The target was the UPF0310 protein ACPL_6756 from Actinomycetota.

Target sequence: MKHWLGVVCRDHVRRGVERGIAQLGHGKRAGLARLAAGDGFVYYSPRTSLRDGAPLRAFTALGVVADGEIWQADEGDFQPWRRRIDYLPEVSETPIASLALAFTAQPGWGMQLRRGLVQLSEADFGRIRAAMLAVG

Starting antibody Fv, numbered sequentially along each chain: VH: QVQLQESGPGLVQPSQSLSITCTVSGFPFGEYNAHWVRQSPGKGLEWLGVILYWGITEYNAAFISRLSISKDNSKSQVFFKMNSLQTNDTAIYFCVRESNDTDTLEYWGQGTLVTVSA VL: DVLMTQTPLSLPVSLGDQASISCRSSQTLLDNDGDNDLEWYLQKPGQSPKLLIYKASNRASGVPDRFSGSGSGTDFTLKISRVEAADLGVYYCFQDLHTPLTFGGGTKLEIK

Modelled complex:
């Protein structure tokens, strides 16, 4: 099983959670095509919204890649690729700075977020999952 | 149609600062990563840094002490500033937008020549 | 920094010839997804670089199928099956895995 970190602003994460979907990289196919059913999935949100938001830098949603294939939606001038995610309904937003991840210990780790999808080690995903499921 | 246009000073004296503005059109700018690359006879193509769509920057370590990249999404502009220029900083400077489809340096401006001369 | 070494530095050809350009990286370019983060760019005189190949072997949109890329790890090749006048210029390989991102020194494709 693989474990994935998607990079999306919180307002888009919340809309995706309401619909049970993931949409990455401004609707591109390539990132979603790497996901497989049963994979672990977590969103990281650097900001609350894309253009007029504030810094957030927190994990904002957690789930499992659902069965089924990716598809291309039609929203007029925008045809984003989407995939279904079975999101856990009650997770705590968890600041990335509150965790000691192997991923964030590497110099230049922010550069890896550039593509909007990062594969995580099982250990790092487990740390994020445990923190997001912990009742505060 | 995606277009990028660099605007810079042309000629700069040694020890001075360089400022270049990249104006972007043909797409909603605030959702894309932007890179700076320069080209010189002595060093060829050099990657200088990137500003990610949410505002975080990463710089080539060789330039980090004197380089600053910023942007203004409302104006669709990316800004490049480099301090303490020397003659070996003479180069063509490019702004480059990533393709969201391929994650590559697909959209390049024409470049602006900056000459550092006493 | 990852050193990108291209050979040859200059490649004289006749129109219609096959051309082959080599790029070697000082570190593996194979990422955790099994993709090689190696790109090829063509710069024609007076122009900006243009993307030809990404992930070692995928042609960018609009690039003719006479261009092909291959290789893995640290050793990569760009082939042009039948050189046309529009293909003349300087070819650069580029690694997009390790920070800082780095270009090769270039290979000039020119007429004999």
């Amino acid at each position: 099983m693989k474990h994935w970190l998607g990079v999306v602003c919180r307002d888009h994460v919340r809309r995706g959670v309401e619909r049970g979907i993931a949409q990455l990289g401004h609707g591109k196919r390539a990132g979603l095509a790497r996901l497989a059913a049963g994979d672990g999935f977590v969103y990281y949100s650097p900001r609350t919204s894309l253009r007029d938001g504030a810094p957030l830098r927190a994990f904002t949603a957690l789930g499992v890649v659902a069965d089924g294939e990716i598809w291309q939606a039609d929203e007029g001038d925008f045809q984003p690729w989407r995939r279904r995610i079975d999101y856990l309904p009650e997770v705590s937003e968890t600041p990335i700075a509150s965790l000691a991840l192997a991923f964030t210990a590497q110099p230049g780790w922010g550069m890896q977020l550039r593509r909007g999808l990062v594969q995580l080690s099982e250990a790092d995903f487990g740390r994020i999952r445990a923190a997001m499921l912990a009742v505060g | 149609q995606v277009q990028l246009q660099e605007s810079g000073p042309g000629l700069v004296q040694p020890s001075q600062s360089l400022s270049i503005t990249c104006t972007v059109s043909g797409f909603p700018f605030g959702e894309y990563n932007a890179h700076w690359v320069r080209q010189s006879p002595g060093k060829g193509l050099e990657w200088l840094g990137v500003i990610l769509y949410w505002g975080i920057t990463e710089y080539n370590a060789a330039f980090i002490s004197r380089l600053s990249i910023s942007k203004d999404n409302s104006k669709s502009q990316v800004f490049f500033k480099m301090n303490s220029l020397q003659t070996n900083d003479t180069a063509i400077y490019f702004c480059v937008r990533e393709s969201n489809d391929t994650d590559t340096l697909e959209y390049w401006g024409q470049g602006t020549l900056v000459t550092v001369s006493a | 920094d990852v050193l990108m070494t291209q050979t040859p530095l200059s490649l004289p050809v006749s129109l219609g010839d096959q051309a082959s350009i080599s790029c070697r990286s000082s570190q593996t370019l194979l990422d955790n997804d099994g993709d090689n983060d190696l790109e090829w760019y063509l710069q024609k005189p007076g122009q900006s670089p243009k993307l030809l190949i990404y992930k070692a072997s995928n042609r960018a949109s609009g690039v003719p199928d006479r261009f092909s890329g291959s290789g893995s790890g640290t050793d990569f090749t760009l082939k042009i099956s039948r050189v046309e006048a529009a293909d003349l210029g300087v070819y650069y390989c580029f690694q997009d895995l390790h920070t800082p991102l780095t270009f090769g020194g270039g290979t000039k494709l020119e007429i004999k």

All structures and binding effects described here were predicted by computation, not measured in a laboratory.

## Variant 1

Heavy N33Q (CDR-H1) was combined with light N32D (CDR-L1). Heavy N33 had hydrogen-bonded to the backbone of target R114, while light N32 had no stable contact. According to the model, the pair likely had no effect on binding, and the starting design remained the baseline. The longer glutamine amide kept the same bond, and light D32 did not engage the target.

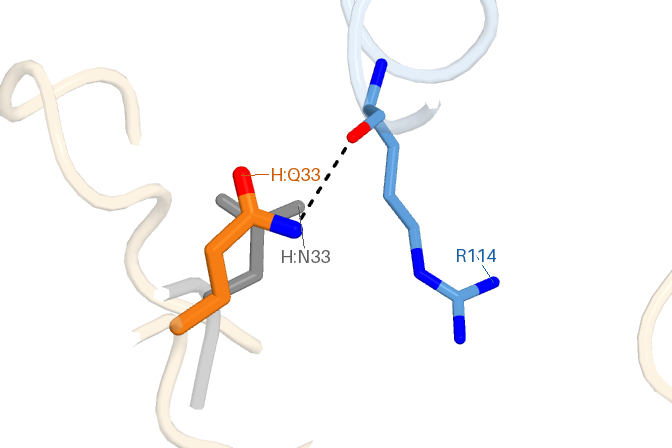
Heavy N33Q beside target R114, with the old side chain gray, the new one orange and target residues blue. Throughout, dashed lines are the polar contacts of just the one model drawn; a bond that most other predictions lack is treated as absent in the text.

## Variant 2

Heavy D103E (CDR-H3) accompanied light D96S (CDR-L3). Heavy D103 had formed a salt bridge with target K28, a backbone hydrogen bond to R114 and packing against R115. Light D96 had bridged target R114 and R115. Weaker binding was computed, and neither mutation was kept. Heavy E103 paired with target K28 and R115, but light S96 offered only hydrogen bonds. Losing a charge between the arginines may have been costly, although the mutations were not separated.

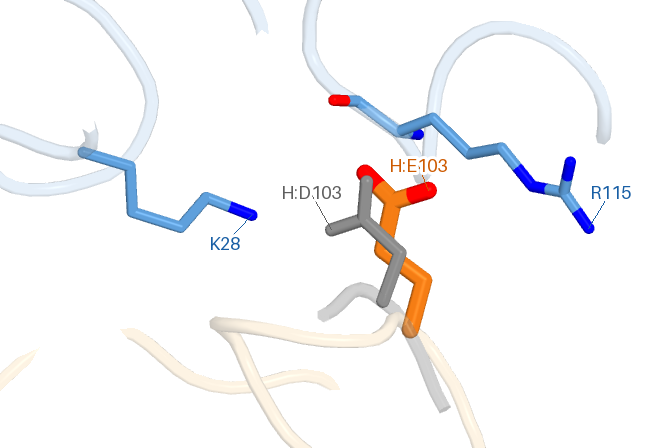
Heavy D103E with target K28 and R115.

## Variant 3

Light D37E lengthened a CDR-L1 acid that had formed a salt bridge with target R115. Predicted binding held, leaving the baseline unchanged. The bridge survived, suggesting that the flexible arginine accommodated either length.

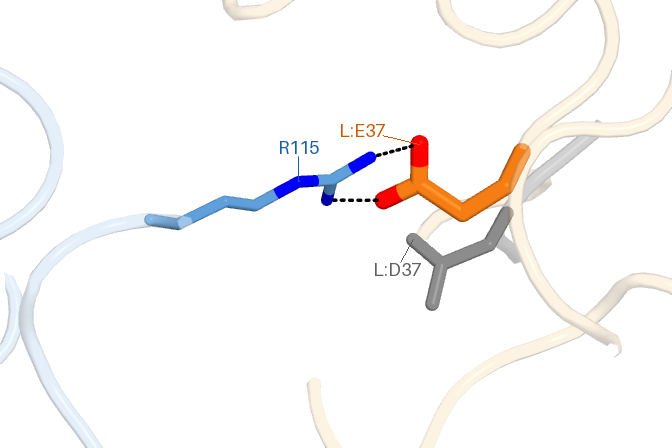
Light D37E with target R115.

## Variant 4

Heavy E58S (CDR-H2) and E98S (CDR-H3) removed two acids. E58 had rested against target M111, and E98 had both packed and formed a salt bridge with target R114. The model indicated that the pair likely diminished binding, so it was dropped. Heavy S58 still touched target M111, whereas heavy S98 lost contact. Heavy D103 switched its salt bridge from target K28 to R114. The missing charge at heavy 98 was the more plausible cause.

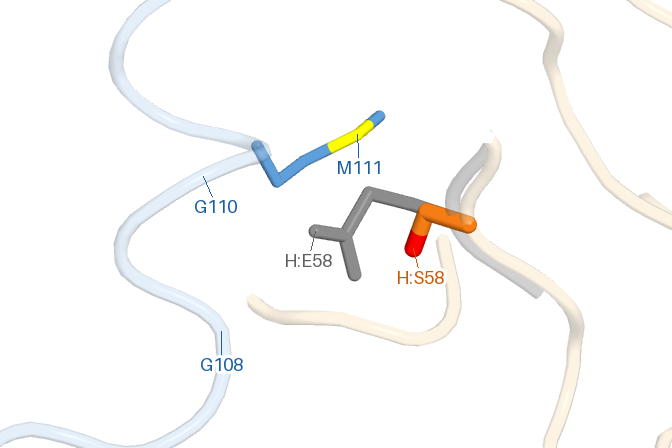
Heavy E58S with target G108, G110 and M111.

## Variant 5

Heavy D103Y replaced the aspartate contacting target K28, R114 and R115 with an aromatic residue. The calculation gave essentially unaltered binding, and the baseline stood. Tyrosine gave up the salt bridge but lay against target R115 and hydrogen-bonded to its backbone, apparently a fair exchange. Charge therefore seemed dispensable here, pointing to light D96S as the likelier liability in variant 2.

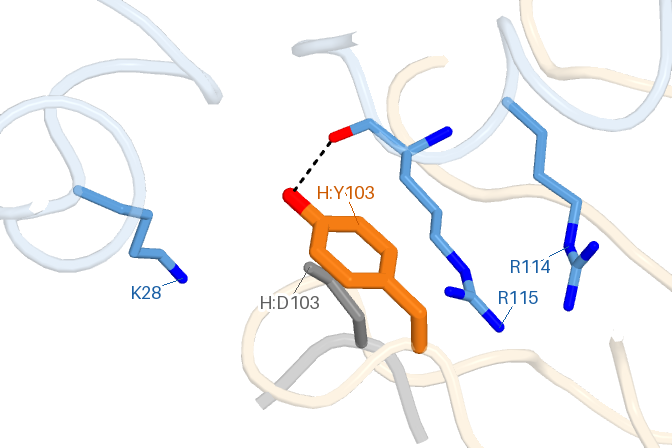
Heavy D103Y with target K28, R114 and R115.

## Variant 6

Heavy L52F (CDR-H2) and light L101F (CDR-L3) enlarged leucines that had packed against target R114 and M111, respectively. Binding was predicted to worsen, and the pair was set aside. Each ring reached both target residues, but heavy N33 lost its bond to R114 and light D96 lost its salt bridge and backbone bond to R115. In this background, the added bulk may have displaced polar contacts.

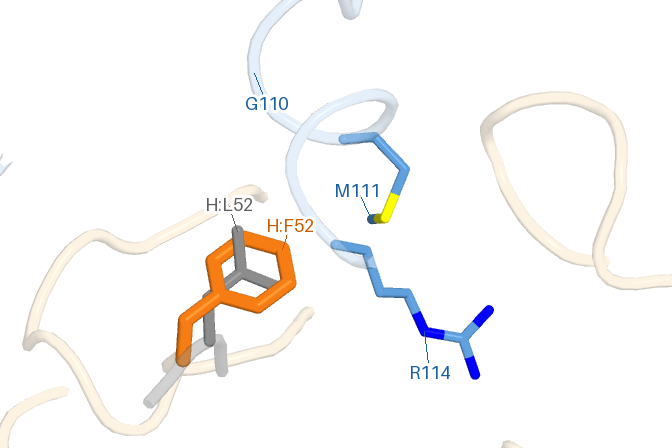
Heavy L52F with target G110, M111 and R114.

## Variant 7

Heavy G30A and E31D altered CDR-H1. G30 had only grazed target L50, while E31 had packed against target H26 and hydrogen-bonded to it through side chain and backbone. By the model's estimate, binding was likely unaffected, and the baseline was retained. Heavy A30 reached target R51. Heavy D31 lost the side-chain bond but added packing on target L50, so small gains and losses may have cancelled.

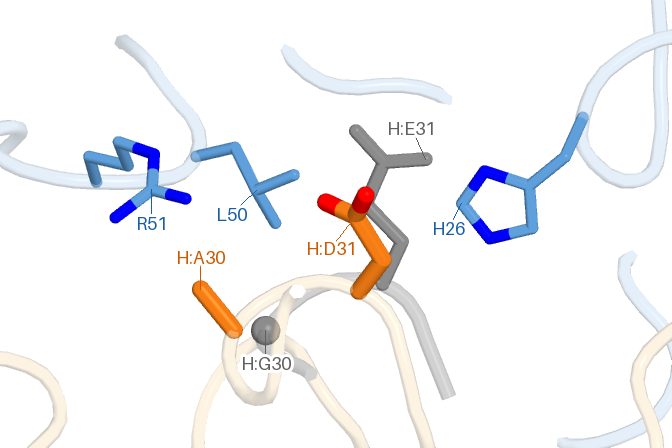
Heavy E31D and G30A with target H26, L50 and R51.

## Variant 8

Heavy E98S, removing the salt bridge to target R114, was paired with light N32H at a position lacking stable contact. Computed binding was far weaker, and the variant was discarded. No reliable pose emerged, so new contacts could not be assigned. Together with variant 4, this implicated heavy E98, although a contribution from light N32H could not be excluded.

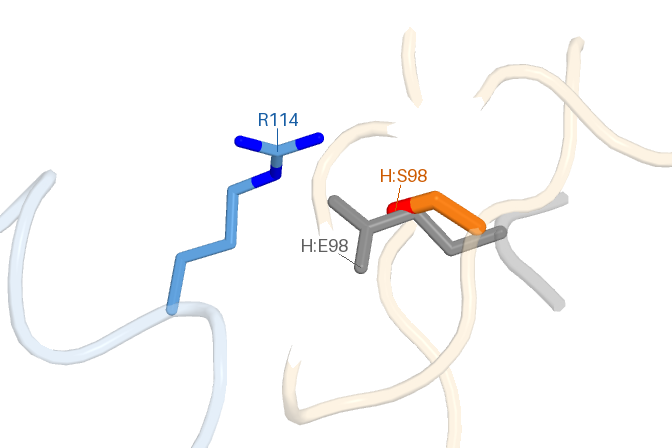
Heavy E98S near target R114, with the variant superposed on the earlier design's pose.

## Variant 9

Heavy E31K reversed the charge of the residue hydrogen-bonded to target H26. Binding worsened in the prediction, and glutamate was retained. Lysine packed against target H26 and L50 without hydrogen bonding, and heavy D103 lost its backbone bond to target R114. Since aspartate had been tolerated, a positive charge facing this basic surface was probably unfavorable.

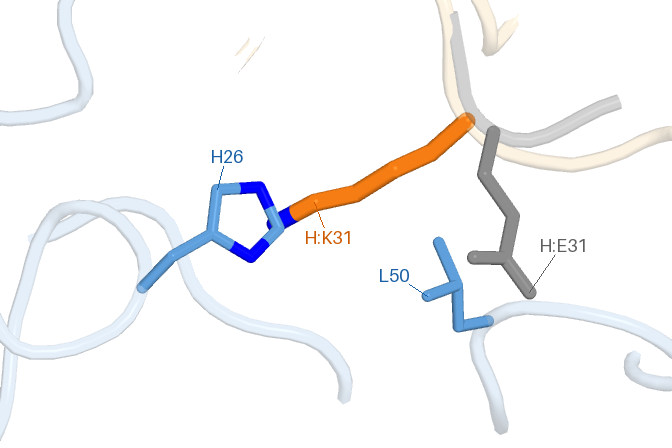
Heavy E31K with target H26 and L50, with the old binder superposed on the new pose.

## Variant 10

Heavy Y53D (CDR-H2) came with heavy D101W (CDR-H3). Y53 had hydrogen-bonded to the backbone of target V7 and packed against L50, while heavy D101 had only brushed target K28. The model suggested that the pair likely reduced binding, and neither was adopted. Heavy D53 contacted target H26 instead, and heavy W101 merely skimmed target K28 and R29. Loss of the tyrosine's reach and nonpolar surface was a plausible, though unisolated, cause.

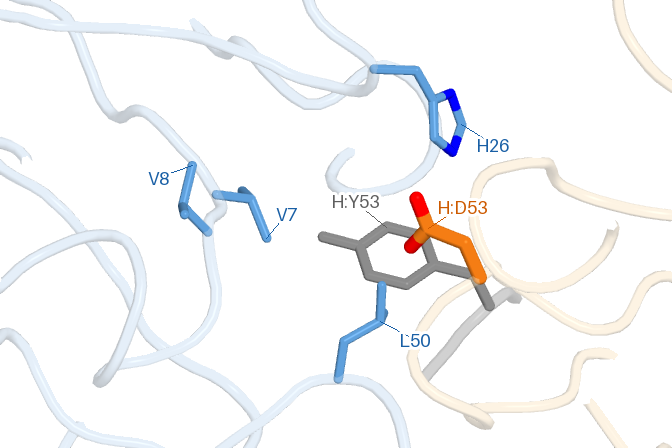
Heavy Y53D with target V7, V8, H26 and L50.

## Variant 11

Heavy N33H was combined with light N32D. Heavy N33 had bonded to the target R114 backbone, and light N32 had no lasting contact. Tighter binding was computed, and this variant became the baseline. Histidine preserved the bond and also packed against R114, while light D32 grazed target R34. Variant 1 differed only in having glutamine at heavy 33, so the flat imidazole against the arginine probably mattered, with or without help from light D32.

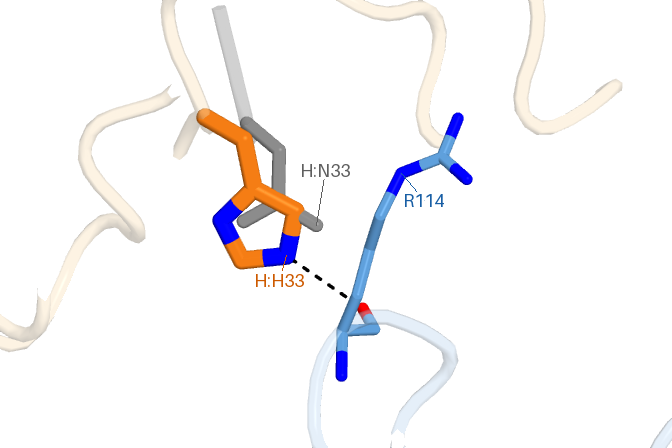
Heavy N33H with target R114.

## Variant 12

Heavy G30Y (CDR-H1) and I56T (CDR-H2) changed residues with marginal contacts, G30 to target L50 and I56 to target G110 and L113. Predicted binding improved, and both mutations were carried forward. Heavy Y30 packed against target L50 and R51, whereas heavy T56 had no stable contact. The ring plausibly covered surface that alanine in variant 7 could not, although its effect was not isolated.

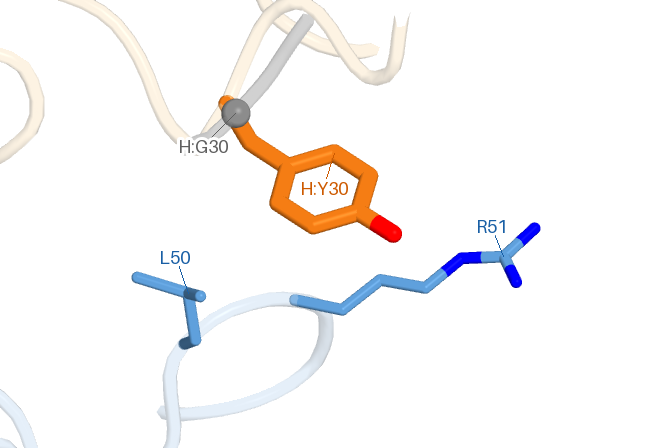
Heavy G30Y with target L50 and R51.

## Variant 13

Heavy L52F was introduced alone, replacing the leucine against target R114. From the model, it likely enhanced binding, and it joined the baseline. Phenylalanine spanned target G110, M111 and R114. Light T99 gained contact with M111 as heavy V50 lost it, and heavy N100 lost its bond to target H26. Broader coverage of the target helix probably helped. Unlike variant 6, this design retained light L101 and included heavy H33.

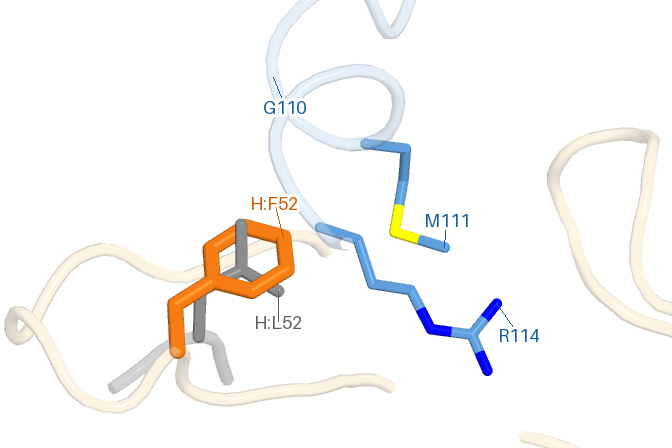
Heavy L52F with target G110, M111 and R114.

## Variant 14

Light L101F enlarged the leucine resting on target M111. Computed binding was about the same, so leucine stayed. The ring added contact with target R114, but light T99 left M111 and light D96 lost its backbone bond to target R115, perhaps offsetting the gain. Both phenylalanines were tolerated here, so their cost in variant 6 apparently depended on the surrounding sequence.

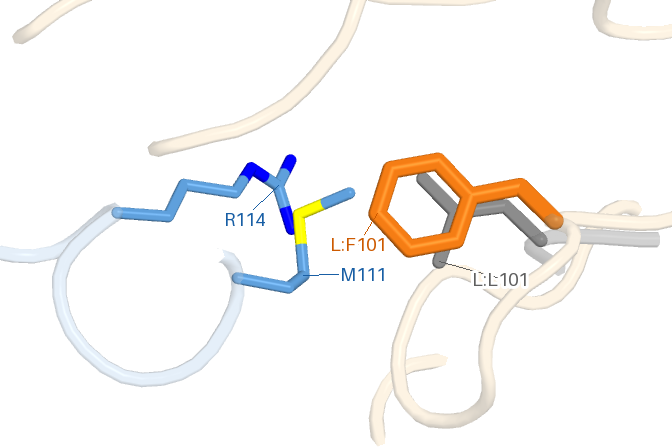
Light L101F with target M111 and R114.

## Variant 15

Heavy A34V, at a CDR-H1 position without stable target contact, accompanied light L101F, which again replaced the leucine on target M111. Binding was predicted to hold, and the baseline was unchanged. Heavy V34 remained uninvolved, while light F101 touched target M111 and R114. Light D31 gained a salt bridge to target R115 and light T99 lost M111. The contacts did not explain why the added bridge brought no benefit.

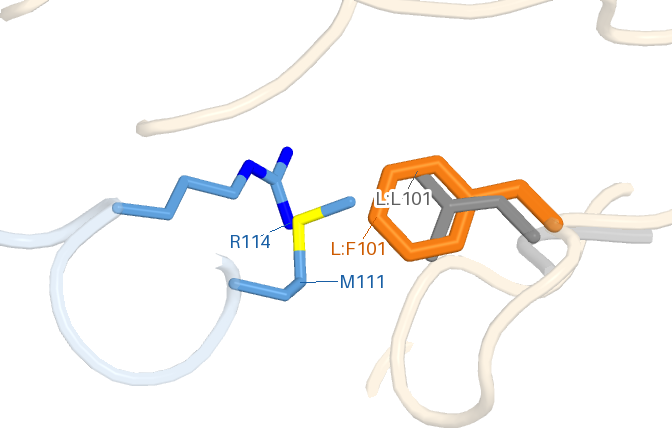
Light L101F with target M111 and R114, in the variant containing heavy A34V.

## Final design and target preferences

The best design was variant 13, carrying heavy G30Y, N33H, L52F and I56T with light N32D. It had a confidently modelled interface and was predicted to bind far better than the start.

Final sequence: VH: QVQLQESGPGLVQPSQSLSITCTVSGFPFYEYHAHWVRQSPGKGLEWLGVIFYWGTTEYNAAFISRLSISKDNSKSQVFFKMNSLQTNDTAIYFCVRESNDTDTLEYWGQGTLVTVSA VL: DVLMTQTPLSLPVSLGDQASISCRSSQTLLDDDGDNDLEWYLQKPGQSPKLLIYKASNRASGVPDRFSGSGSGTDFTLKISRVEAADLGVYYCFQDLHTPLTFGGGTKLEIK

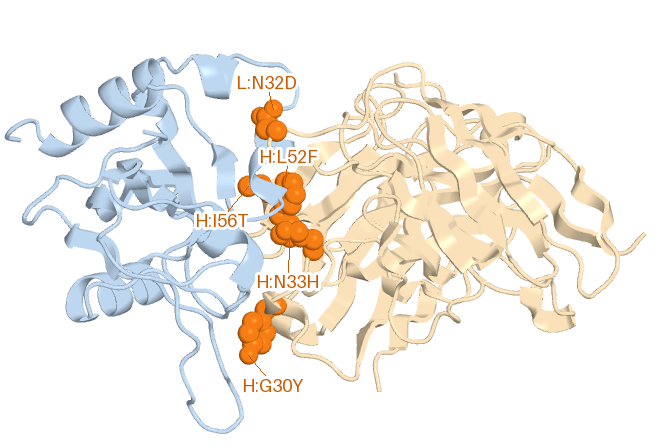
The final complex, with the target pale blue, the binder pale orange and side chains differing from the start as orange spheres.

The predictions favored surrounding target R114 and R115 with acids and rings. Heavy E98 and light D96 appeared to need their negative charge, while light 37 accepted either acid and heavy 103 tolerated tyrosine. Histidine at heavy 33 combined a backbone bond with packing on R114, and phenylalanine at heavy 52 covered target G110, M111 and R114.

Elsewhere, the favored design placed heavy Y30 and Y53 against target L50 and kept an acid at heavy 31 near target H26. Heavy W54 against target V7, P46, R47 and L113, and light D33 paired with target R34, persisted but were never varied.

The predictions argued against lysine at heavy 31 and, less directly, against serine at heavy 98 or light 96 and aspartate at heavy 53. Extra bulk at light 101 offered no predicted advantage.